# Designing a nanobody against a sigma-70 region 2 domain protein

A phenylalanine projecting from a helix was the landmark of this site, and several side chains of the starting nanobody gathered around its ring. The target was a bacterial RNA polymerase sigma-70 region 2 domain-containing protein, possibly just one domain of it.

Target: MAGHTDKEEKEFVQLLVTHQSVIRAYVISLLPGLAEAEDVIQNTNEVLWTKRESFELGTNFKAWALTTARFQVMALQQTLKKENRAPLDEDVFNLIAE

Starting nanobody: QVQLQESGGGLVQPGGSLRLSCAASGRIPSNYASSWFRQAPGKEREFVAVASLALDLTFYADSVQGRFTVSRDDAKNTVYLQMNSLKPEDTAVYYCAIETFAGRDSSYVYWGQGTQVTVSA

Modelled complex:
Amino acid sequence: MAGHTDKEEKEFVQLLVTHQSVIRAYVISLLPGLAEAEDVIQNTNEVLWTKRESFELGTNFKAWALTTARFQVMALQQTLKKENRAPLDEDVFNLIAE
Amino acid sequence: QVQLQESGGGLVQPGGSLRLSCAASGRIPSNYASSWFRQAPGKEREFVAVASLALDLTFYADSVQGRFTVSRDDAKNTVYLQMNSLKPEDTAVYYCAIETFAGRDSSYVYWGQGTQVTVSA
């Protein structure tokens, strides 16, 4: 796993900032009307930041970010099932197939 | 470019175990997600498991939670599904899938050909 230099961290921050609207729109499309969507967006950004050295600069950041968001939605769905709340649409688990 | 080949399927008695392997030909980036799906005759394909080491995320379908475990060996370019306490309901063709980040706009998804698992007395 390659570490990021200070210059590389600045480049990552620019990618993160410029992709905020697409991340938000994607999470909202997966969780329409759910209050937890804002928490998922925040958690997605935290994971993108904490796992930033796993992302290879110069590759497809949008795909990385949206895949991360999808997994955070999956984590929410698992939490909601444990709390005996109505489950989310299972299509989120099958999106990789399409 | 990348081809996936599952192996390790077969006939096993209820309560038995199998380990499925999914070997990739060619190079894949270390930052990938791997999934397993299965399809029984007359049913739609269903999710079994997904894992990403880089994202520290692993999820299992409720029907296999606690019985199945995913793992990977990057040196061998192989993903595994350890299946324990097998039940007749686990009978299906199992498919692996790997999602990578290549190209400019979307993830690439690679699918294996499938391996048959049959659980019967």

Every structure and binding change here was computed by a model, and none was measured. Residues are numbered sequentially along each chain, without an antibody numbering convention. All replacements were in the binder, and each design was built on and compared with the reference, the best design up to that point.

## Design 1: S35L+D56Y

The binder's Ser35 in CDR1 only grazed target Ile96, and its Asp56 in CDR2 only grazed target Lys51. Following S35L+D56Y, the complex was predicted to be less stable, and the starting design remained the reference.

The model found no reliable pose. Added bulk or the loss of a negative charge near a lysine might have been responsible.

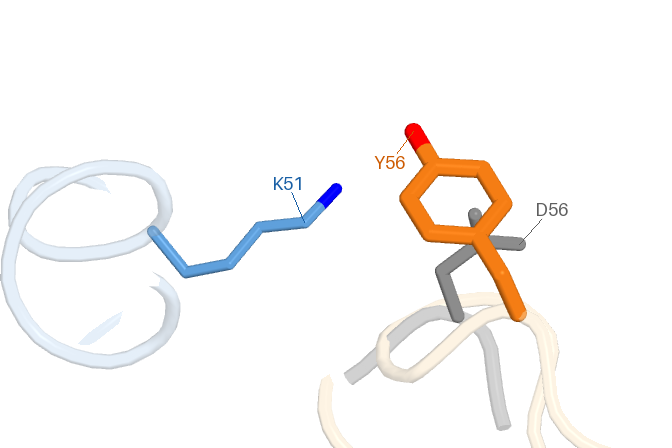
D56Y beside target Lys51, with the old side chain gray, the new one orange and the target blue. In every panel, a dashed line is a polar contact in that particular model; the description keeps to bonds found in a majority of the models.

## Design 2: F59Y+S106I

The binder's Phe59 in CDR2 lay against target Met74, Ala75, Gln78 and Phe93, while Ser106 in CDR3 brushed target Asn60. The model said F59Y+S106I left interface strength about the same, and the reference was kept.

The variant's placement was uncertain, however, so this was weak evidence that either side chain fitted.

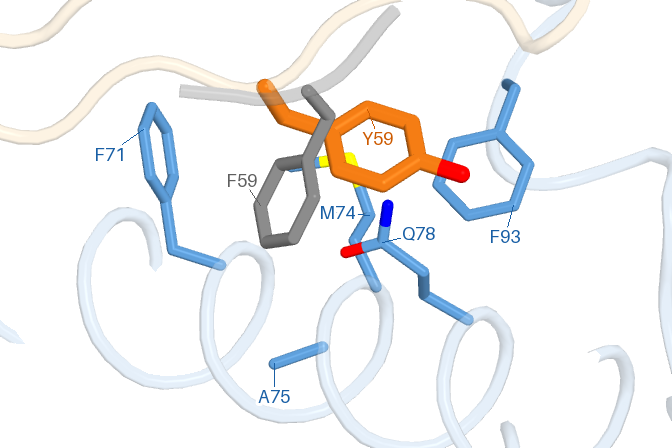
F59Y with target Phe71, Met74, Ala75, Gln78 and Phe93.

## Design 3: L55E+F59I

In the binder's CDR2, Leu55 rested on target Thr68 and Phe71, and Phe59 covered the patch around target Met74. Set against the reference, the L55E+F59I variant was a roughly equivalent binder in the prediction and was not adopted.

Ile59 kept the phenylalanine's partners, suggesting that this patch did not require a ring. Glu55 packed against and hydrogen-bonded to target Gln72. The backbone of binder Tyr60 gained a hydrogen bond to target Gln78, while binder Asn31 lost one to the backbone of target Ser54. Gains and losses may have cancelled.

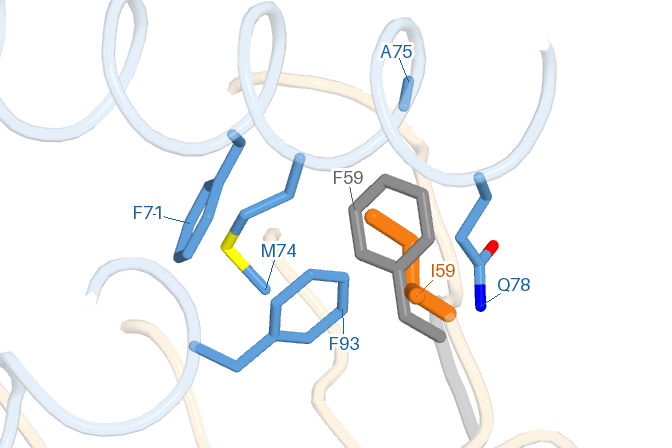
F59I with target Phe71, Met74, Ala75, Gln78 and Phe93.

## Design 4: F59M+S106G

The binder's Phe59, on the Met74 patch of the target, and Ser106, at the edge of target Asn60, were again replaced together. With F59M+S106G introduced, predicted affinity held steady, and the reference stood.

Met59 retained target Met74, Gln78 and Phe93 and exchanged Ala75 for Leu88. Gly106 only skimmed target Asn60 and Ala63. A flexible hydrophobic chain apparently served about as well as the ring.

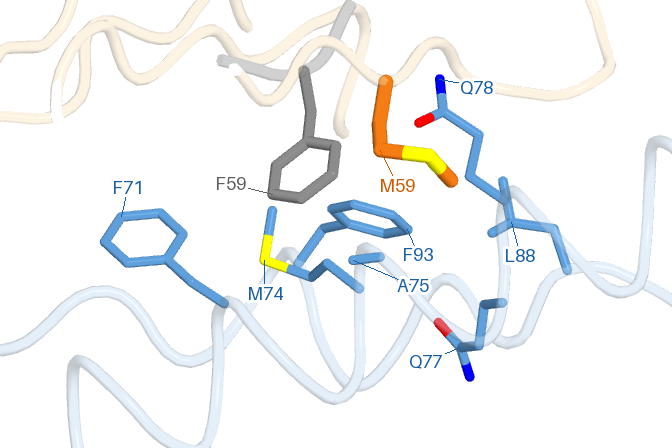
F59M with target Phe71, Met74, Ala75, Gln78, Leu88 and Phe93.

## Design 5: S30N+E99R

The binder's Ser30 in CDR1 had no lasting target contact. Its Glu99 in CDR3 formed a salt bridge with target Arg70 and lay against Ile96. Following S30N+E99R, the modelled complex was more stable, and this design became the reference.

Asn30 hydrogen-bonded to target Thr59 and the backbone of Glu56, and Arg99 to the backbone of target Leu95. Binder Ser35 and Val50 gained packing on target Ile96 and Leu95, respectively, and the backbone of binder Ser106 bonded to target Asn60. Together these seemed to outweigh losing the salt bridge and binder Asn31's bond to target Ser54, though neither replacement could be credited alone.

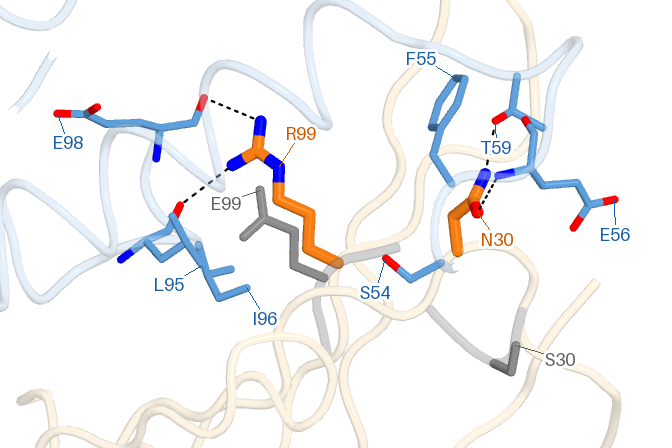
S30N+E99R with target Ser54, Glu56, Thr59, Leu95, Ile96 and Glu98.

## Design 6: S52M+G103S

The binder's Ser52 in CDR2 touched target Phe71, and Gly103 in CDR3 shared a backbone-to-backbone hydrogen bond with target Asn60. The model said S52M+G103S greatly strengthened the interface, and both replacements were carried forward.

Met52 reached across target Trp64, Thr67 and Phe71, while Ser103 kept the backbone bond. Binder Leu55 shifted from target Phe71 to Trp64, binder Asp56 gained a salt bridge with target Lys51, and binder Phe59 left target Ala75. Methionine may have filled space between the aromatic rings, but serine could also have helped by restricting CDR3's flexibility.

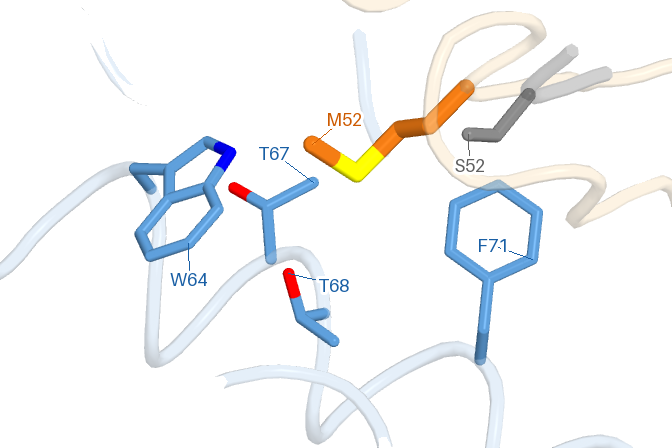
S52M with target Trp64, Thr67, Thr68 and Phe71.

## Design 7: N31Y+V50W

The binder's Asn31 in CDR1 now leaned on target Trp64, and Val50 in CDR2 sat against target Phe71 and Leu95. The N31Y+V50W variant was predicted to be a far weaker binder than the reference and was discarded.

No dependable pose emerged. Both replacements put large rings where smaller residues already met the target, so crowding at either position was plausible.

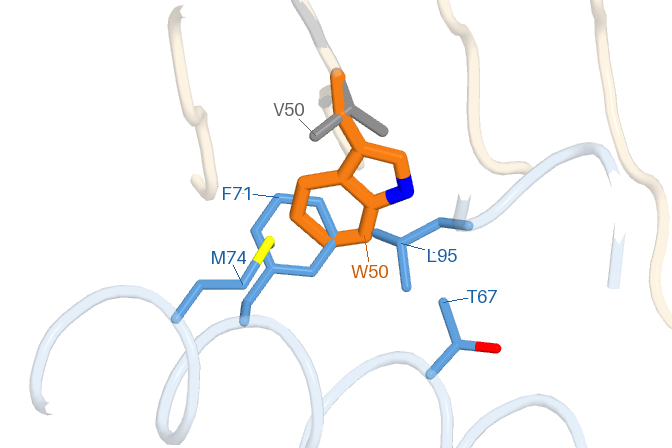
V50W laid onto the earlier design's pose, with target Thr67, Phe71, Met74 and Leu95.

## Design 8: R27N+L57M

The binder's Arg27 in CDR1 made marginal contact with target Glu56, and Leu57 in CDR2 pressed on target Phe71. With R27N+L57M introduced, predicted affinity fell sharply, leaving the reference unchanged.

The model could not place this variant with confidence. Leucine's branched shape may have suited the ring better, or asparagine may have disturbed CDR1; the contacts did not settle it.

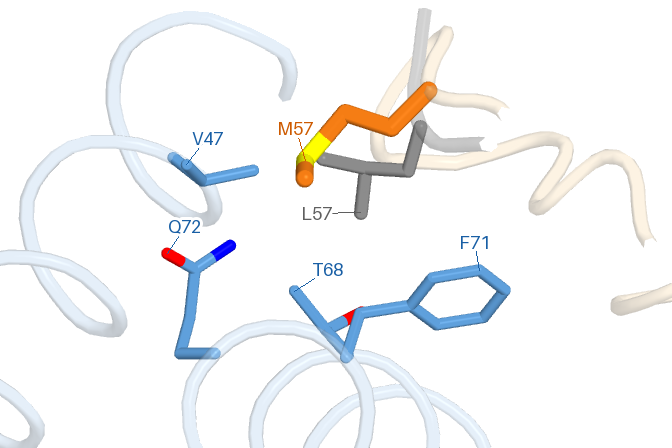
L57M laid onto the earlier design's pose, with target Val47, Thr68, Phe71 and Gln72.

## Design 9: A33V+V109S

The binder's Ala33 in CDR1 scarcely reached target Thr67 and Ile96, while Val109 in CDR3 packed against that same isoleucine. Following A33V+V109S, the computed complex was more stable, and this became the new reference.

Val33 now packed on target Ile96, and Ser109 hydrogen-bonded to its backbone. The pair probably divided the work well, with a nonpolar group for the side chain and a hydroxyl for the polar main chain.

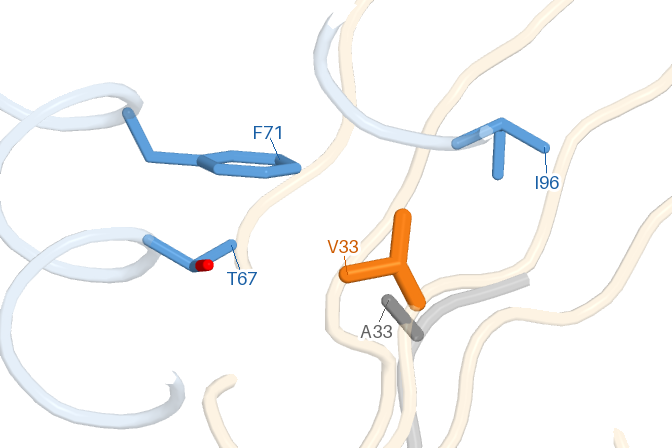
A33V with target Thr67, Phe71 and Ile96.

## Design 10: M52D+S107D

The binder's Met52 lay on target Thr67 and Phe71, and Ser107 in CDR3 brushed target Asn60 and Glu98. The model said M52D+S107D left the interface about as strong, so the reference was retained.

Asp52 kept only target Phe71, and Asp107 grazed target Asn60 and Ala63. Binder Ser109 gained a hydrogen bond to the backbone of target Ala97, while binder Asn31 left target Trp64. The tolerance of aspartate cautioned against attributing design 6's gain to methionine packing alone.

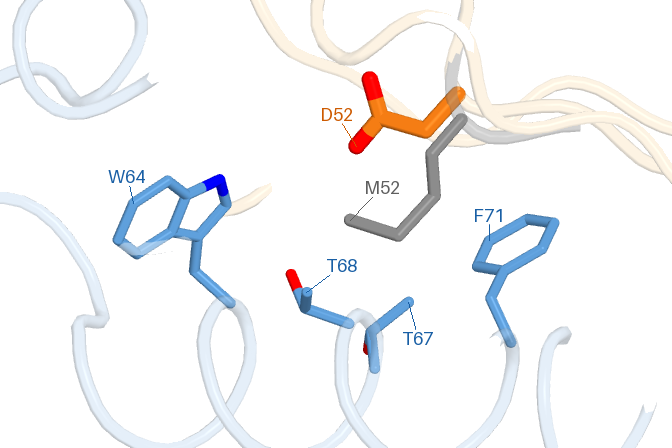
M52D with target Trp64, Thr67, Thr68 and Phe71.

## Design 11: F101N+S107D

The binder's Phe101 in CDR3 nestled against target Ala63, Trp64 and Thr67, with a backbone-to-backbone hydrogen bond to Asn60. Binder Ser107 lightly touched target Asn60 and Glu98. The F101N+S107D variant was a weaker predicted binder than the reference and was dropped.

Asn101 touched target Asn60 and bonded to its backbone but lost the ring's packing. Asp107 remained peripheral, and a new salt bridge between binder Asp62 and target Lys81 did not make up the difference. Because S107D had been tolerated in design 10, losing the phenylalanine was the likelier cause.

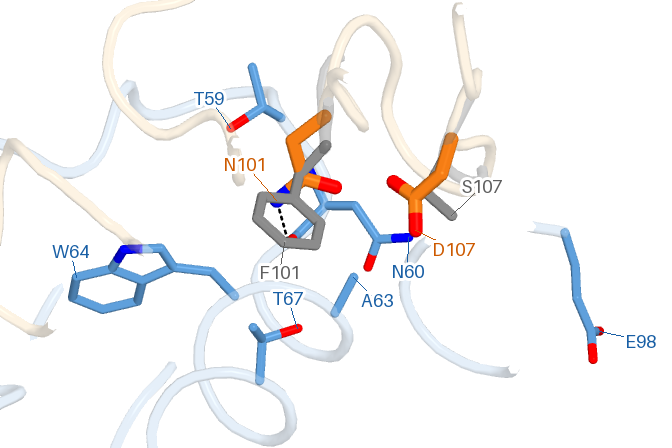
F101N+S107D with target Asn60, Ala63, Trp64, Thr67 and Glu98.

## Design 12: R27M+S106G

The binder's Arg27 had no persistent contact in this reference, and Ser106 hydrogen-bonded through its backbone to target Asn60. With R27M+S106G introduced, modelled affinity held steady, and the reference stayed.

Neither new residue engaged the target consistently, and binder Asn31 lost its packing on target Trp64. The arginine's charge and the bond from position 106 both appeared dispensable here.

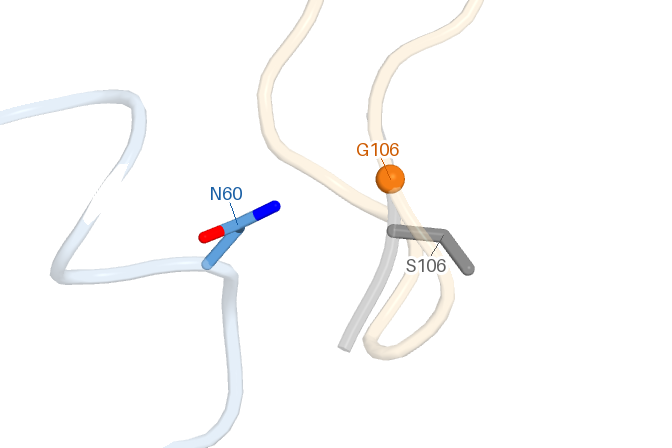
S106G beside target Asn60.

## Design 13: R27N+D56W

The binder's Arg27 lacked a regular partner, whereas Asp56 formed a salt bridge with target Lys51. Following R27N+D56W, the complex was predicted to be much less stable, and the variant was set aside.

No trustworthy pose was found. Tryptophan could not preserve the salt bridge, and tyrosine at this position had also accompanied a decline. Yet R27N was shared with the large drop in design 8, so either replacement could have been responsible.

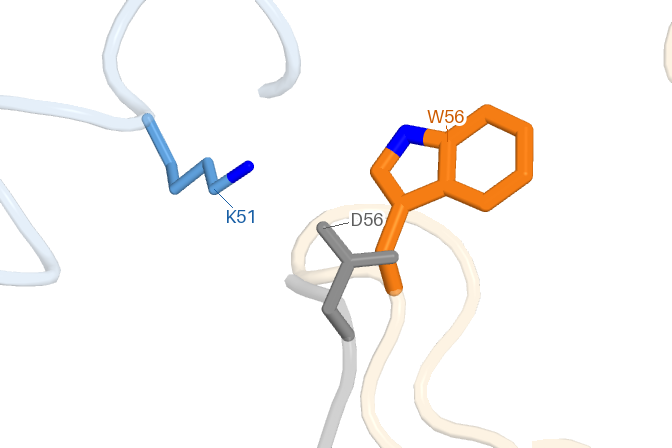
D56W laid onto the earlier design's pose, beside target Lys51.

## Design 14: R99E+S109I

The binder's Arg99 hydrogen-bonded to the backbone of target Leu95 and lay against Glu98, while Ser109 bonded to the backbone of target Ile96. The model said R99E+S109I weakened the interface, and the reference was kept.

Glu99 hardly reached target Leu95 and did not recover its original salt bridge. Ile109 packed on target Leu95 and Ile96, but this apparently could not replace the hydrogen bonds. A negative charge near target Glu98 may also have been unfavorable.

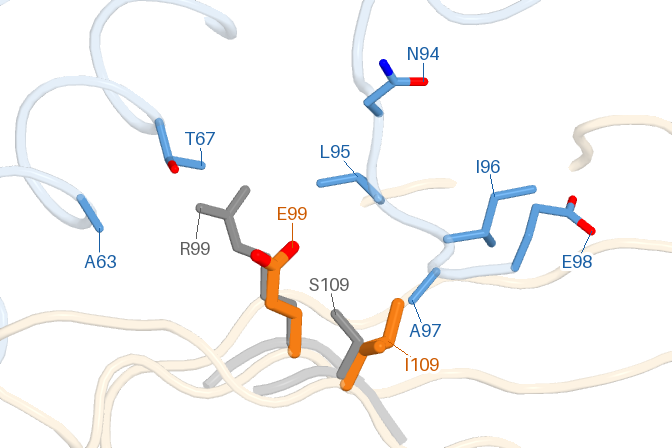
R99E+S109I with target Asn94, Leu95, Ile96, Ala97 and Glu98.

## Design 15: N30D+S106R

The binder's Asn30 by now only skimmed target Ser54 and Glu56, and the backbone of Ser106 bonded to target Asn60. The N30D+S106R variant was computed to bind more weakly than the reference and was not taken forward.

Asp30 had no stable contact, and Arg106 merely brushed target Asn60. Since glycine had lost the same bond without penalty, arginine's bulk or repulsion between Asp30 and target Glu56 seemed more plausible explanations.

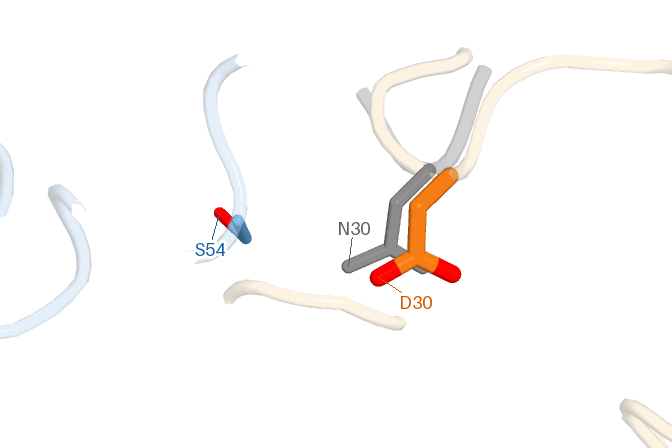
N30D beside target Ser54.

## Design 16: L55E+S107T

The binder's Leu55 lay against target Val47, Lys51, Trp64 and Thr68, while Ser107 grazed target Asn60 and Glu98. With L55E+S107T introduced, predicted affinity rose, and this design became the reference.

Glu55 kept the packing on target Val47, Lys51 and Trp64 and added hydrogen bonds to Ser54 and Trp64. Thr107 bonded to the backbone of target Glu98. Binder Pro29 and Met52 gained contact with target Glu56 and Thr68, respectively. In design 3, L55E had faced target Gln72 with no net gain, so its value probably depended on its surroundings, and S107T may have contributed as well.

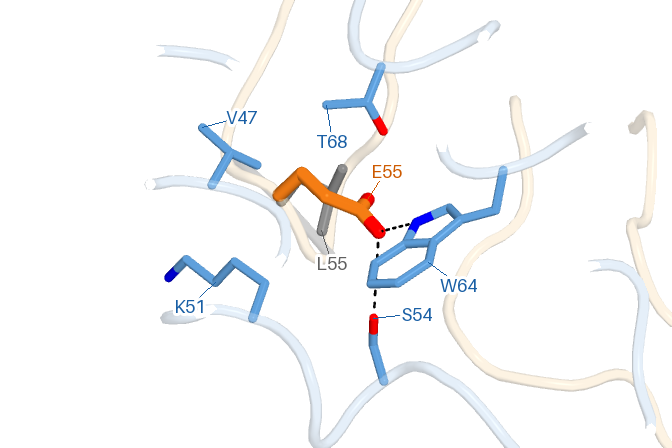
L55E with target Val47, Lys51, Ser54, Trp64 and Thr68.

## The resulting nanobody

Design 16 was the best overall, carrying S30N+A33V+S52M+L55E+E99R+G103S+S107T+V109S. It was predicted to bind far better than the starting design, with a confidently modelled interface.

Final nanobody: QVQLQESGGGLVQPGGSLRLSCAASGRIPNNYVSSWFRQAPGKEREFVAVAMLAEDLTFYADSVQGRFTVSRDDAKNTVYLQMNSLKPEDTAVYYCAIRTFASRDSTYSYWGQGTQVTVSA

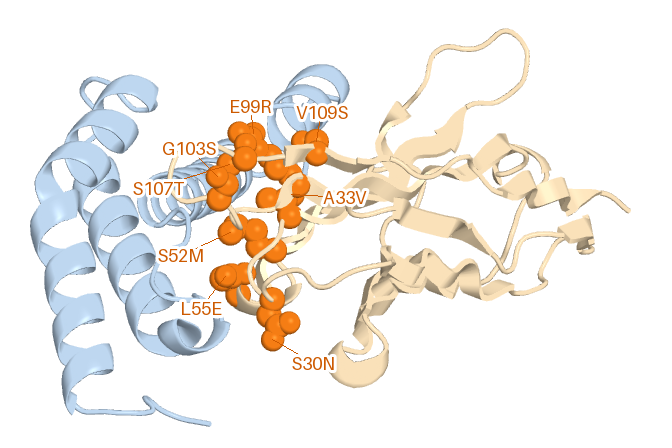
The whole final complex, with the target pale blue, the binder pale orange and the side chains that differ from the start as orange spheres.

## What this target wants from a binder

The predictions favored nonpolar cover for the helical face carrying target Trp64 and Phe71. Binder Val50, Met52, Leu57 and Phe59 surrounded Phe71, and binder Phe101 lay against Trp64. The ring at binder position 101 appeared important, whereas position 59 tolerated isoleucine or methionine, and position 52 even aspartate. At the polar edge, the favored design used acidic side chains, with binder Glu55 bonding to target Ser54 and Trp64, and binder Asp56 pairing with target Lys51.

The target's C-terminal stretch called for both packing and hydrogen bonds. Binder Val33 and the framework residues Phe37, Phe47 and Trp111 covered target Val92, Phe93 and Ile96 between them. Binder Arg99, Thr107 and Ser109 bonded to the target backbone at Leu95, Ile96 and Glu98.

The predictions disfavored designs that put large rings at binder positions 31 and 50 or at 56, removed the ring at 101, or gave up the hydrogen bond donors at 99 and 109. Designs with R27N, L57M, S35L or N30D+S106R also fared worse. Because replacements always came in pairs, each of these warnings applied more firmly to the combination than to a single residue.